Mutating an antibody Fv against a bacterial glutaredoxin

The binder covers a largely helical face of a bacterial glutaredoxin, together with the neighboring loop that leads into its Cys-Pro-Phe-Cys motif.

Target sequence: MKDNYIYCSDTCPFCQRAYQLLEKRGVSFKKRHVKTQNDWDEVAEKTNRNTVPQIFINGTHIGGFDDLVAADQSGKLSKILNG

Starting Fv: VH: EVQLVQSGAEVKKPGASVKVSCKASGYTITSYGIYWVRQAPGQGLEWIGEIIAVIDTLNFNEKFKSRATLTVDTSTSTAYLELSSLRSEDTAVYYCARESRNDYWGQGTLVTVSS VL: DIQMTQSPSSLSASVGDRVTITCKASQNIDIWLAWFQQKPGKAPKGLIRSQYGLQSGVPSRFSGSGSGTDFTLTISSLQPEDFATYYCQQYSPNTITFGQGTKVEIK

The predicted pose of the binder on its target:
């Protein structure tokens, strides 16, 4: 089983919302705090993006909070979690 | 196209309540936070609170927390602000807005509180 | 409670001028700041959310800068449609606070 994790920061409002949505869905995850340039370089390498949150579920890059909500609504998140 | 369409102007007496509606179209209303802002005549913008239905979250400006109720009716795709115990200083235009990459605002609802 | 203070409260400028508006937060809000434009009798219009940059349809003459407590909105070459009131908004995690507004008028 691959890890669930979020590239995030403590002050990010959409990161807080992503945590809340995953918690509501009973999904455990690890926070990968983005603080240094090396952290941002890692985000860019894995996602081709320069923003937080960046959400990974079972190895799949979901995207940011808006993408997580879309995946949840469409049933895609449930399929990734159960597949 | 994303749109937020609000209910019409209201005239209320002090002590009454008002319920302003905000009908969302072009997206699923539960997917994004809806926040409410008011603007008294000649004044700036004042945040009242927000509802993020997909995560069952309500956040309030403490000034309004005891008098404001925020709800979403998913069957009609409509968000509501109810403000109770109205006073003359509650006279304002009330706006709903969607918080996202691109912000969308309702057209505003004038609520006038007068004896 | 996070307070947002804009300056100036108003300014007069001519078409073509470079205009700067500042917004100061009472505590560190990192990058979580937005800018809105409002014309009389109209709802506010989103210009910038710092995490995303310019909102869709906003001209490139608008730009935002800053982090922490000090933020600036710049209009590089003021156009006739830019005469309006501008608000900053902090949105760090569980609250939203607006600045008091800056009115940009024709000189």
């Amino acid at each position: 089983m691959k890890d669930n994790y979020i590239y995030c920061s403590d002050t990010c409002p959409f990161c807080q919302r992503a945590y809340q949505l995953l918690e509501k869905r009973g999904v455990s995850f690890k926070k990968r705090h983005v603080k240094t340039q090396n952290d941002w370089d890692e985000v860019a390498e894995k996602t081709n993006r320069n923003t937080v949150p960046q959400i990974f579920i079972n190895g799949t890059h979901i995207g940011g909070f808006d993408d997580l909500v879309a995946a949840d609504q469409s049933g895609k998140l449930s399929k990734i979690l159960n597949g | 196209e994303v749109q937020l369409v609000q209910s019409g102007a209201e005239v209320k007496k002090p002590g009454a309540s008002v319920k302003v509606s905000c009908k969302a179209s072009g997206y699923t209303i539960t997917s994004y936070g809806i926040y409410w802002v008011r603007q008294a005549p000649g004044q700036g913008l004042e945040w009242i609170g927000e509802i993020i239905a997909v995560i069952d979250t309500l956040n309030f400006n403490e000034k309004f927390k005891s008098r404001a109720t925020l709800t979403v009716d998913t069957s009609t795709s409509t968000a509501y602000l109810e403000l109770s115990s109205l006073r003359s200083e509650d006279t304002a235009v009330y706006y709903c807005a969607r918080e996202s990459r691109n912000d969308y605002w309702g057209q505003g609802t004038l609520v006038t509180v007068s004896s | 409670d996070i307070q947002m203070t804009q300056s100036p409260s108003s300014l007069s400028a001519s078409v073509g001028d470079r205009v700067t508006i500042t917004c100061k937060a009472s505590q560190n809000i990192d990058i979580w700041l937005a800018w809105f434009q409002q014309k009389p009798g109209k709802a506010p219009k989103g210009l910038i959310r710092s995490q995303y940059g310019l909102q869709s349809g906003v001209p490139s003459r608008f730009s935002g800068s800053g982090s922490g407590t000090d933020f600036t909105l710049t209009i590089s070459s003021l156009q006739p449609e830019d005469f309006a009131t501008y608000y900053c908004q902090q949105y760090s995690p569980n609250t939203i606070t607006f600045g008091q507004g800056t009115k940009v008028e024709i000189k």

All structures here are predicted, and every effect on binding is a judgment computed from the modelled interface, with nothing measured. Numbering is sequential along each chain. Binder residues are labelled heavy or light, and all others belong to the target.

At the start, heavy Glu50 and Glu99 form salt bridges with target Arg17, and heavy Asp56 pairs with Lys24. Heavy Ile55 lies against Arg17, Gln20 and Leu21. The light chain covers the stretch from Thr11 to Phe14.

1. Heavy T28N and heavy Y32K, both in CDR-H1, are together predicted to strengthen binding. Heavy Tyr32 rests against Asp66, whereas the lysine forms a salt bridge with it. Heavy Asn28 has less contact with Gln73 than the threonine, heavy Ser31 loses its hydrogen bond to Gln73, and heavy Val54 gains contact with Val69. Charge pairing may help, but neither mutation is tested alone. This variant becomes the parent.

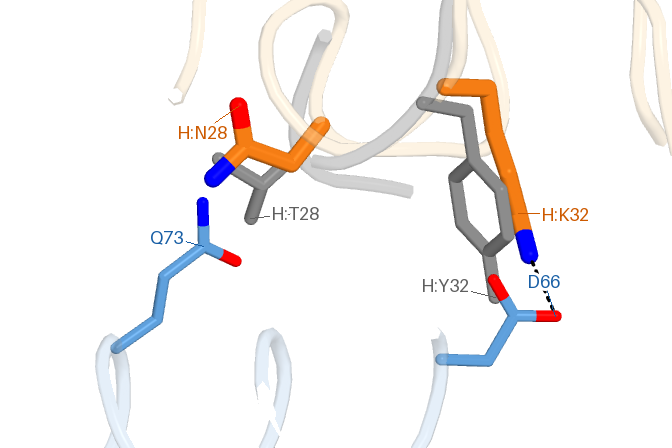
Heavy Y32K and T28N with target Asp66 and Gln73, showing old side chains in gray, new ones in orange and target residues in blue. In every panel, a dashed line is a polar contact in that particular model; the text counts only contacts that most of the models share.

2. Light W32E, in CDR-L1, ranks lower than the parent. The tryptophan spans Thr11 through Phe14 and hydrogen-bonds to the side chain and backbone of Thr11. Glutamate still touches Thr11, Cys12 and Pro13 but loses those bonds and the Phe14 contact. New hydrogen bonds elsewhere apparently cannot replace a broad ring on this partly nonpolar patch. The tryptophan stays.

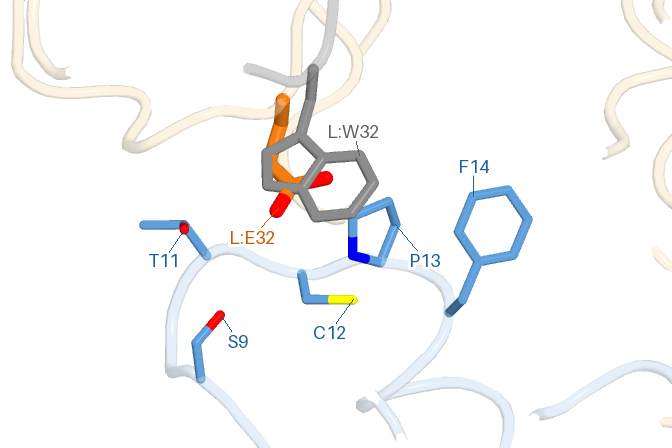
Light W32E with target Ser9, Thr11, Cys12, Pro13 and Phe14.

3. With light Q51D, in CDR-L2, predicted affinity is about the same. Glutamine lies against Phe14, and the shorter aspartate only grazes it. That contact seems to contribute little in this parent, which is retained.

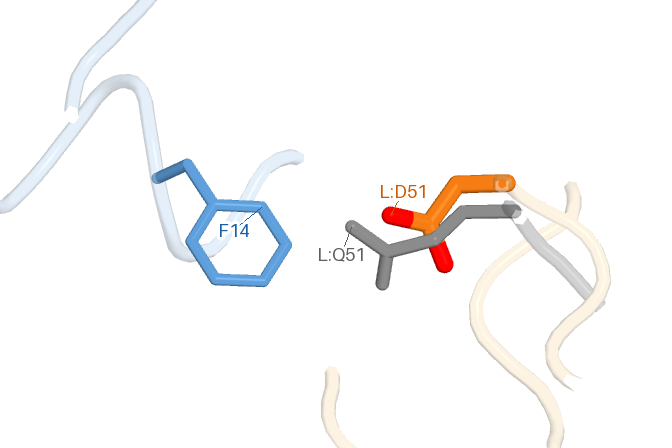
Light Q51D with target Phe14.

4. Light Y52N, also in CDR-L2, is computed to be roughly neutral. The tyrosine just reaches Asp66, and asparagine has no lasting contact. Light Trp32 loses its bond to the Thr11 backbone and light Gln51 leaves Phe14, at no evident cost. The mutation is not kept.

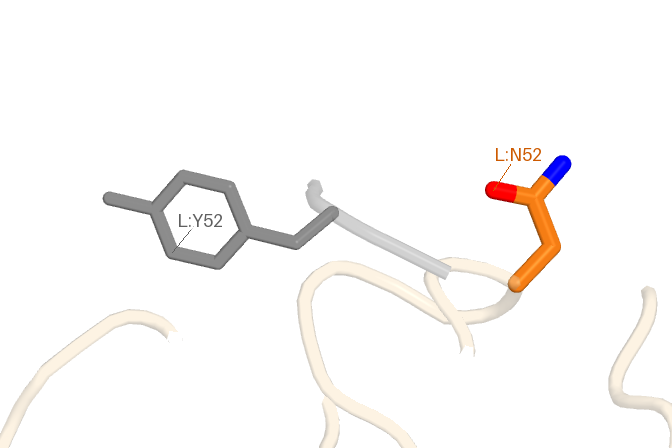
Light Y52N, with the old binder laid onto the new pose and no target residue near enough to draw.

5. Heavy K32H ranks about level with the parent. The salt bridge to Asp66 gives way to a faint contact from a mostly uncharged histidine. This suggests that the bridge is dispensable and may not explain the gain in variant 1. Lysine remains.

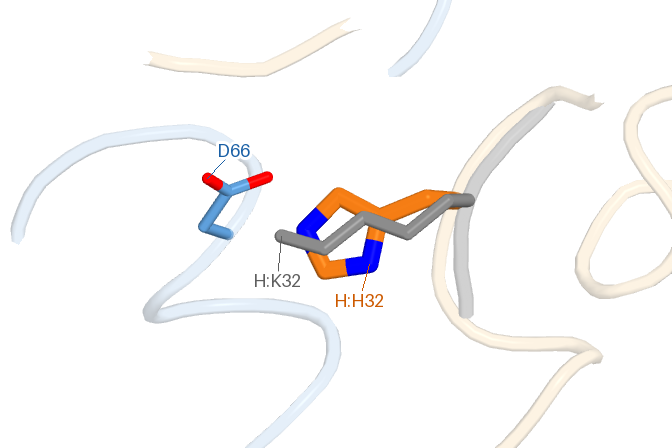
Heavy K32H with target Asp66.

6. Light S92V, in CDR-L3, is computed to be favorable. Serine's hydrogen bond to the Thr11 backbone disappears, and valine merely brushes Pro13. Next door, light Pro93 gains contact with Thr11 and Pro13, while heavy Thr57 loses its bond to Gln20 and light Trp32 leaves Phe14. A small, branched, nonpolar residue may suit the shape of this loop. The variant is the new parent.

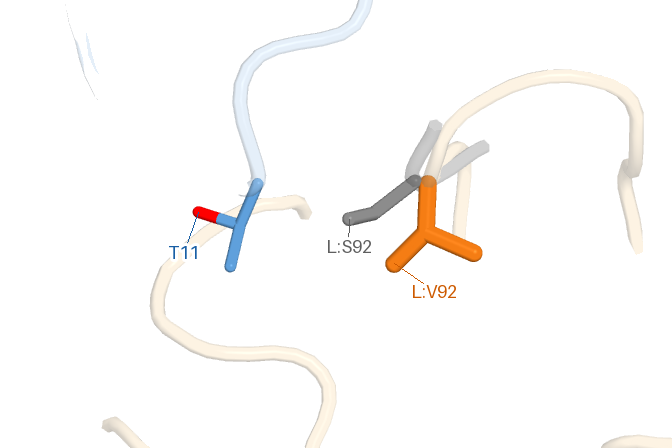
Light S92V with target Thr11.

7. For heavy E99L, in CDR-H3, predicted binding is weaker. Leucine preserves the contact with Phe14 but cannot form glutamate's salt bridge with Arg17. No other contact changes, so the lost charge pair is the likely cause. The parent keeps glutamate.

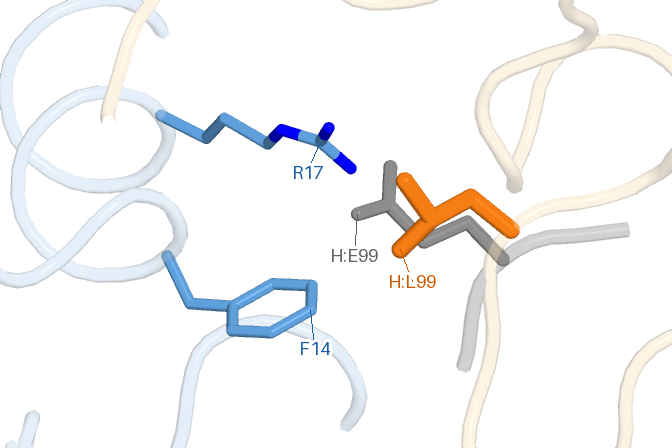
Heavy E99L with target Phe14 and Arg17.

8. Light Q51I combined with light P93Q ranks far lower. Isoleucine loses the marginal contacts of light Gln51 with Phe14 and Thr51. In CDR-L3, light Gln93 hydrogen-bonds to the backbones of Asp10 and Thr11 but gives up proline's contacts with Pro13 and Gln16. Heavy Val54 also loses its backbone bond to Lys24. Losing the rigid proline may outweigh the new bonds, though the two mutations cannot be separated. Both are dropped.

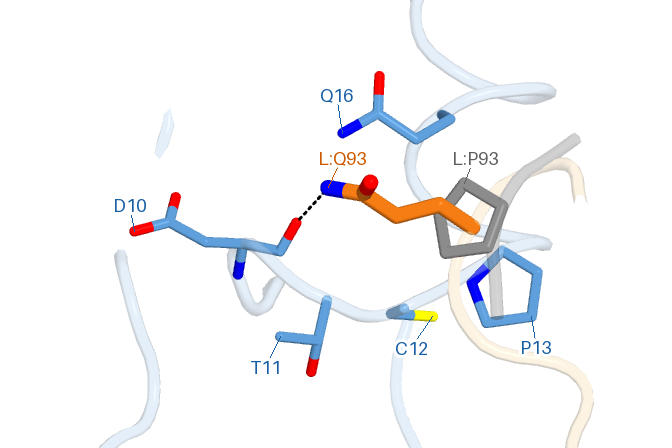
Light P93Q with target Asp10, Thr11, Cys12, Pro13 and Gln16.

9. With heavy K32R and heavy G33D, predicted affinity is much lower. Arginine maintains the salt bridge to Asp66, and aspartate adds one to Arg17 where glycine has no steady contact. The backbone bond from heavy Val54 to Lys24 is lost. These contacts hardly account for so large a drop; replacing glycine may strain CDR-H1 or crowd the acids already around Arg17. Neither mutation is kept.

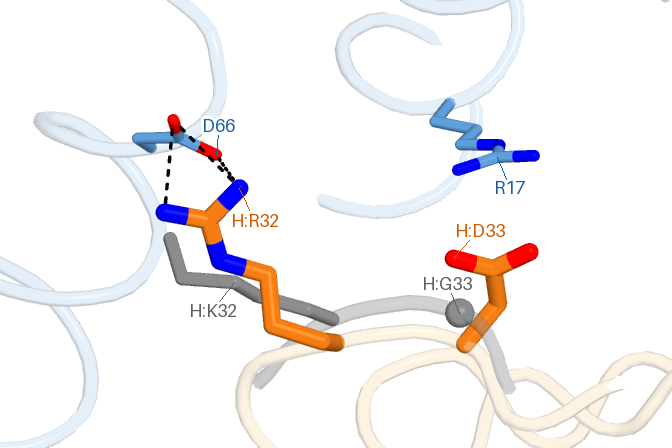
Heavy K32R and G33D with target Arg17 and Asp66.

10. Light P93Y is predicted to weaken binding. Proline fits against Thr11, Pro13 and Gln16, while tyrosine reaches only Thr11. Light Val92 gains contact with Thr11 and heavy Thr57 regains its bond to Gln20, yet the compact ring appears to fit here better than the large aromatic one. Proline stays.

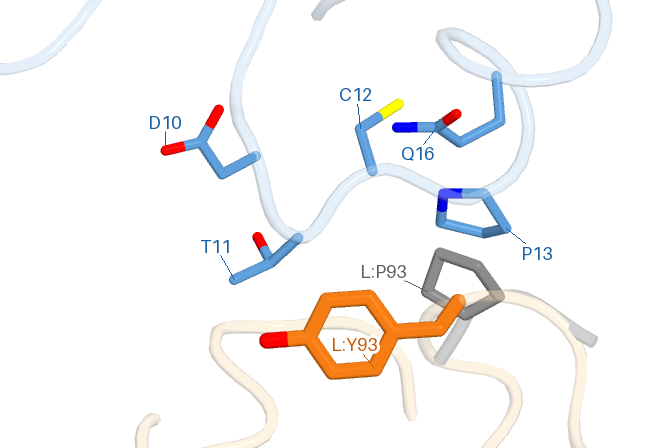
Light P93Y with target Asp10, Thr11, Cys12, Pro13 and Gln16.

11. Light V92K is computed to be unfavorable. Both side chains only skim Pro13, so the contacts do not explain the result. A long, charged residue may be less suited to the loop than valine, which is retained.

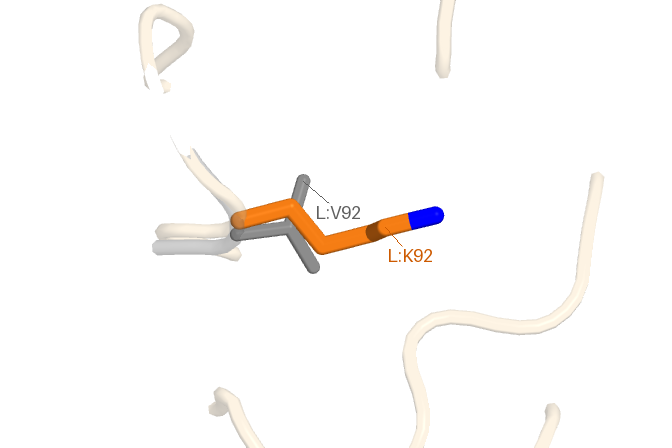
Light V92K, with no target residue near enough to draw.

12. Light D30S, in CDR-L1, lowers predicted affinity. Aspartate sits against Thr11 and hydrogen-bonds to it, whereas serine scarcely reaches it. The longer carboxylate side chain is probably the better partner for the threonine hydroxyl. The parent is unchanged.

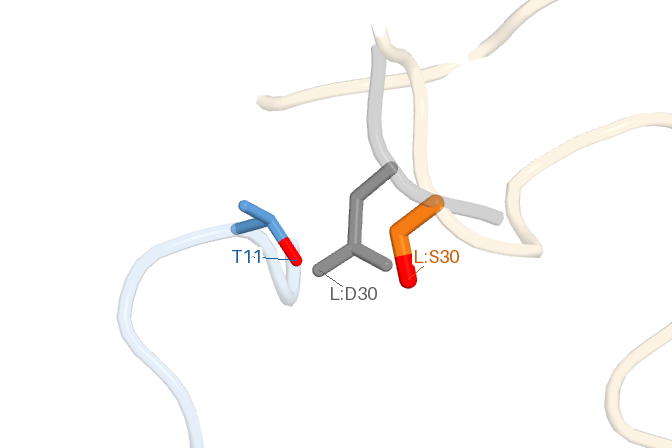
Light D30S with target Thr11.

13. Heavy A53L, in CDR-H2, ranks higher. Alanine makes no steady contact, and leucine only grazes Lys24. Nearby, however, heavy Val54 now meets Leu21 and heavy Thr57 hydrogen-bonds to Gln20. The benefit may be indirect, with the larger side chain settling the loop against the target helix. This variant is carried forward as the parent.

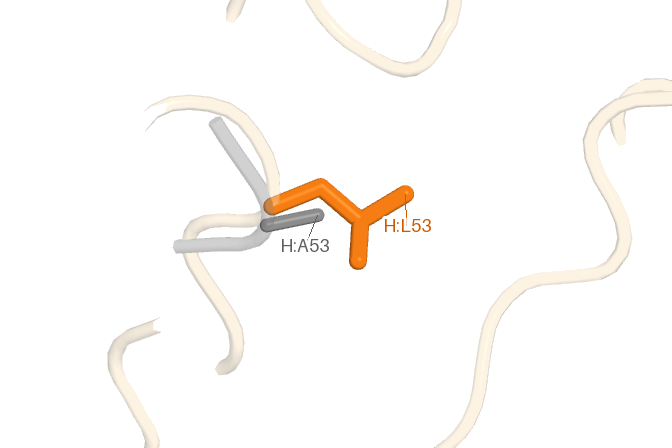
Heavy A53L, with no target residue near enough to draw.

14. With light V92S, a return to the starting residue, predicted binding is much weaker. Valine brushes Pro13; serine brushes Thr11 and Pro13 without recovering its original hydrogen bond. Light Gln51 also shifts from Thr51 to Phe14. The size of the loss is not clear from these contacts, but its direction agrees with variant 6. Valine stays.

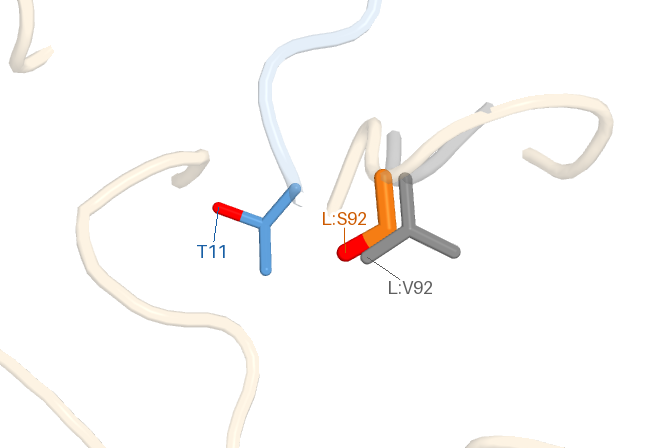
Light V92S with target Thr11.

15. Light Q51D and light P93S together are computed to be unfavorable. In this parent, light Gln51 touches Thr51 and hydrogen-bonds to the Val52 backbone, while aspartate only skims Phe14 and Thr51. Serine loses all of proline's contacts with Thr11, Pro13 and Gln16. Either mutation could be responsible, since the neutral result for light Q51D comes from a parent without the Val52 bond. Both are discarded.

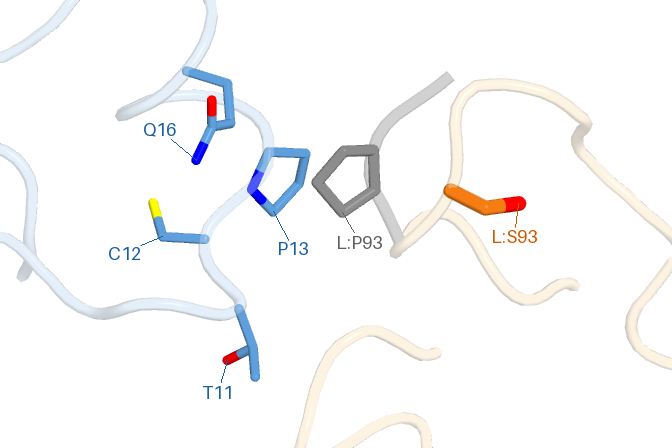
Light P93S with target Thr11, Cys12, Pro13 and Gln16.

16. Light I96K, in CDR-L3, leaves predicted binding essentially unchanged. Isoleucine has no steady target contact, and lysine places a positive charge near Arg17. Heavy Thr57 loses its bond to Gln20, and light Gln51 its contact with Thr51. The acids around Arg17 may soften the expected repulsion. The mutation is not adopted.

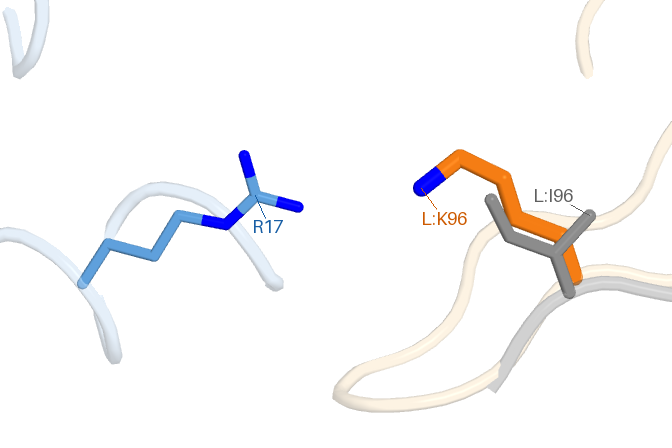
Light I96K with target Arg17.

17. Light Q51A ranks lower. Alanine loses both the contact with Thr51 and the hydrogen bond to the Val52 backbone, and light Tyr52 also comes away from Thr51. Glutamine's reach and amide seem useful once it engages this target loop, so it is retained.

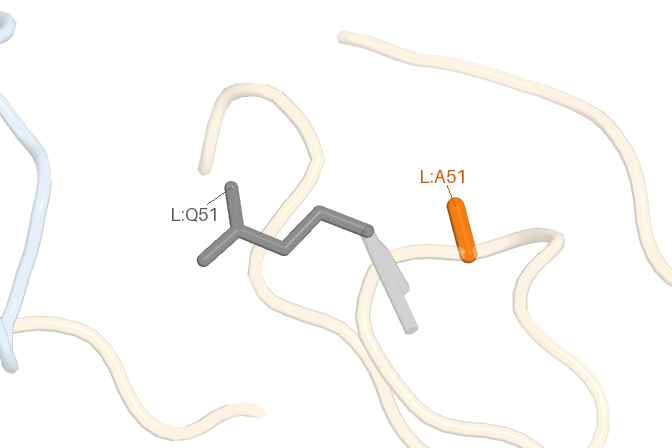
Light Q51A, with the old binder laid onto the new pose and no target residue near enough to draw.

The best design is variant 13, which carries heavy T28N, Y32K and A53L with light S92V. It ranks far higher than the starting Fv, and its interface is predicted with confidence.

Final Fv: VH: EVQLVQSGAEVKKPGASVKVSCKASGYNITSKGIYWVRQAPGQGLEWIGEIILVIDTLNFNEKFKSRATLTVDTSTSTAYLELSSLRSEDTAVYYCARESRNDYWGQGTLVTVSS VL: DIQMTQSPSSLSASVGDRVTITCKASQNIDIWLAWFQQKPGKAPKGLIRSQYGLQSGVPSRFSGSGSGTDFTLTISSLQPEDFATYYCQQYVPNTITFGQGTKVEIK

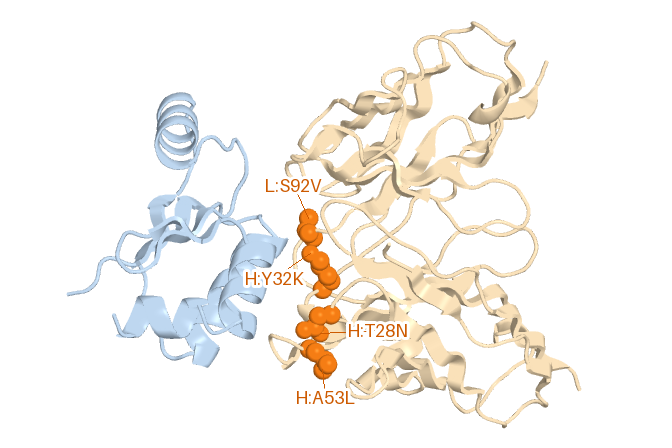
The whole final complex, with the target in pale blue, the binder in pale orange and side chains that differ from the start as orange spheres.

On the heavy chain, the predictions favor acids facing the target's basic helix, most clearly heavy Glu99 at Arg17. Heavy Glu50 and Asp56 pair with Arg17 and Lys24, and heavy Ile52, Val54 and Ile55 supply nonpolar contact, although none of these is varied. Leucine is preferred to alanine at heavy 53. Heavy Asn28 and Thr30 hydrogen-bond to Gln73 in the final model, and heavy 32 accepts lysine or histidine beside Asp66.

On the light chain, the predictions favor a close fit around Thr11 and Pro13: a hydrogen-bonding aspartate at light 30, a broad tryptophan at light 32, a compact valine at light 92 and a rigid proline at light 93. Glutamine suits light 51 when it reaches the Val52 backbone. The predictions argue against removing the charge at heavy 99, placing an acid at light 32, using serine or lysine at light 92, or replacing light Pro93. They also disfavor combining heavy Arg32 with heavy Asp33, a case where an added salt bridge comes with much weaker predicted binding.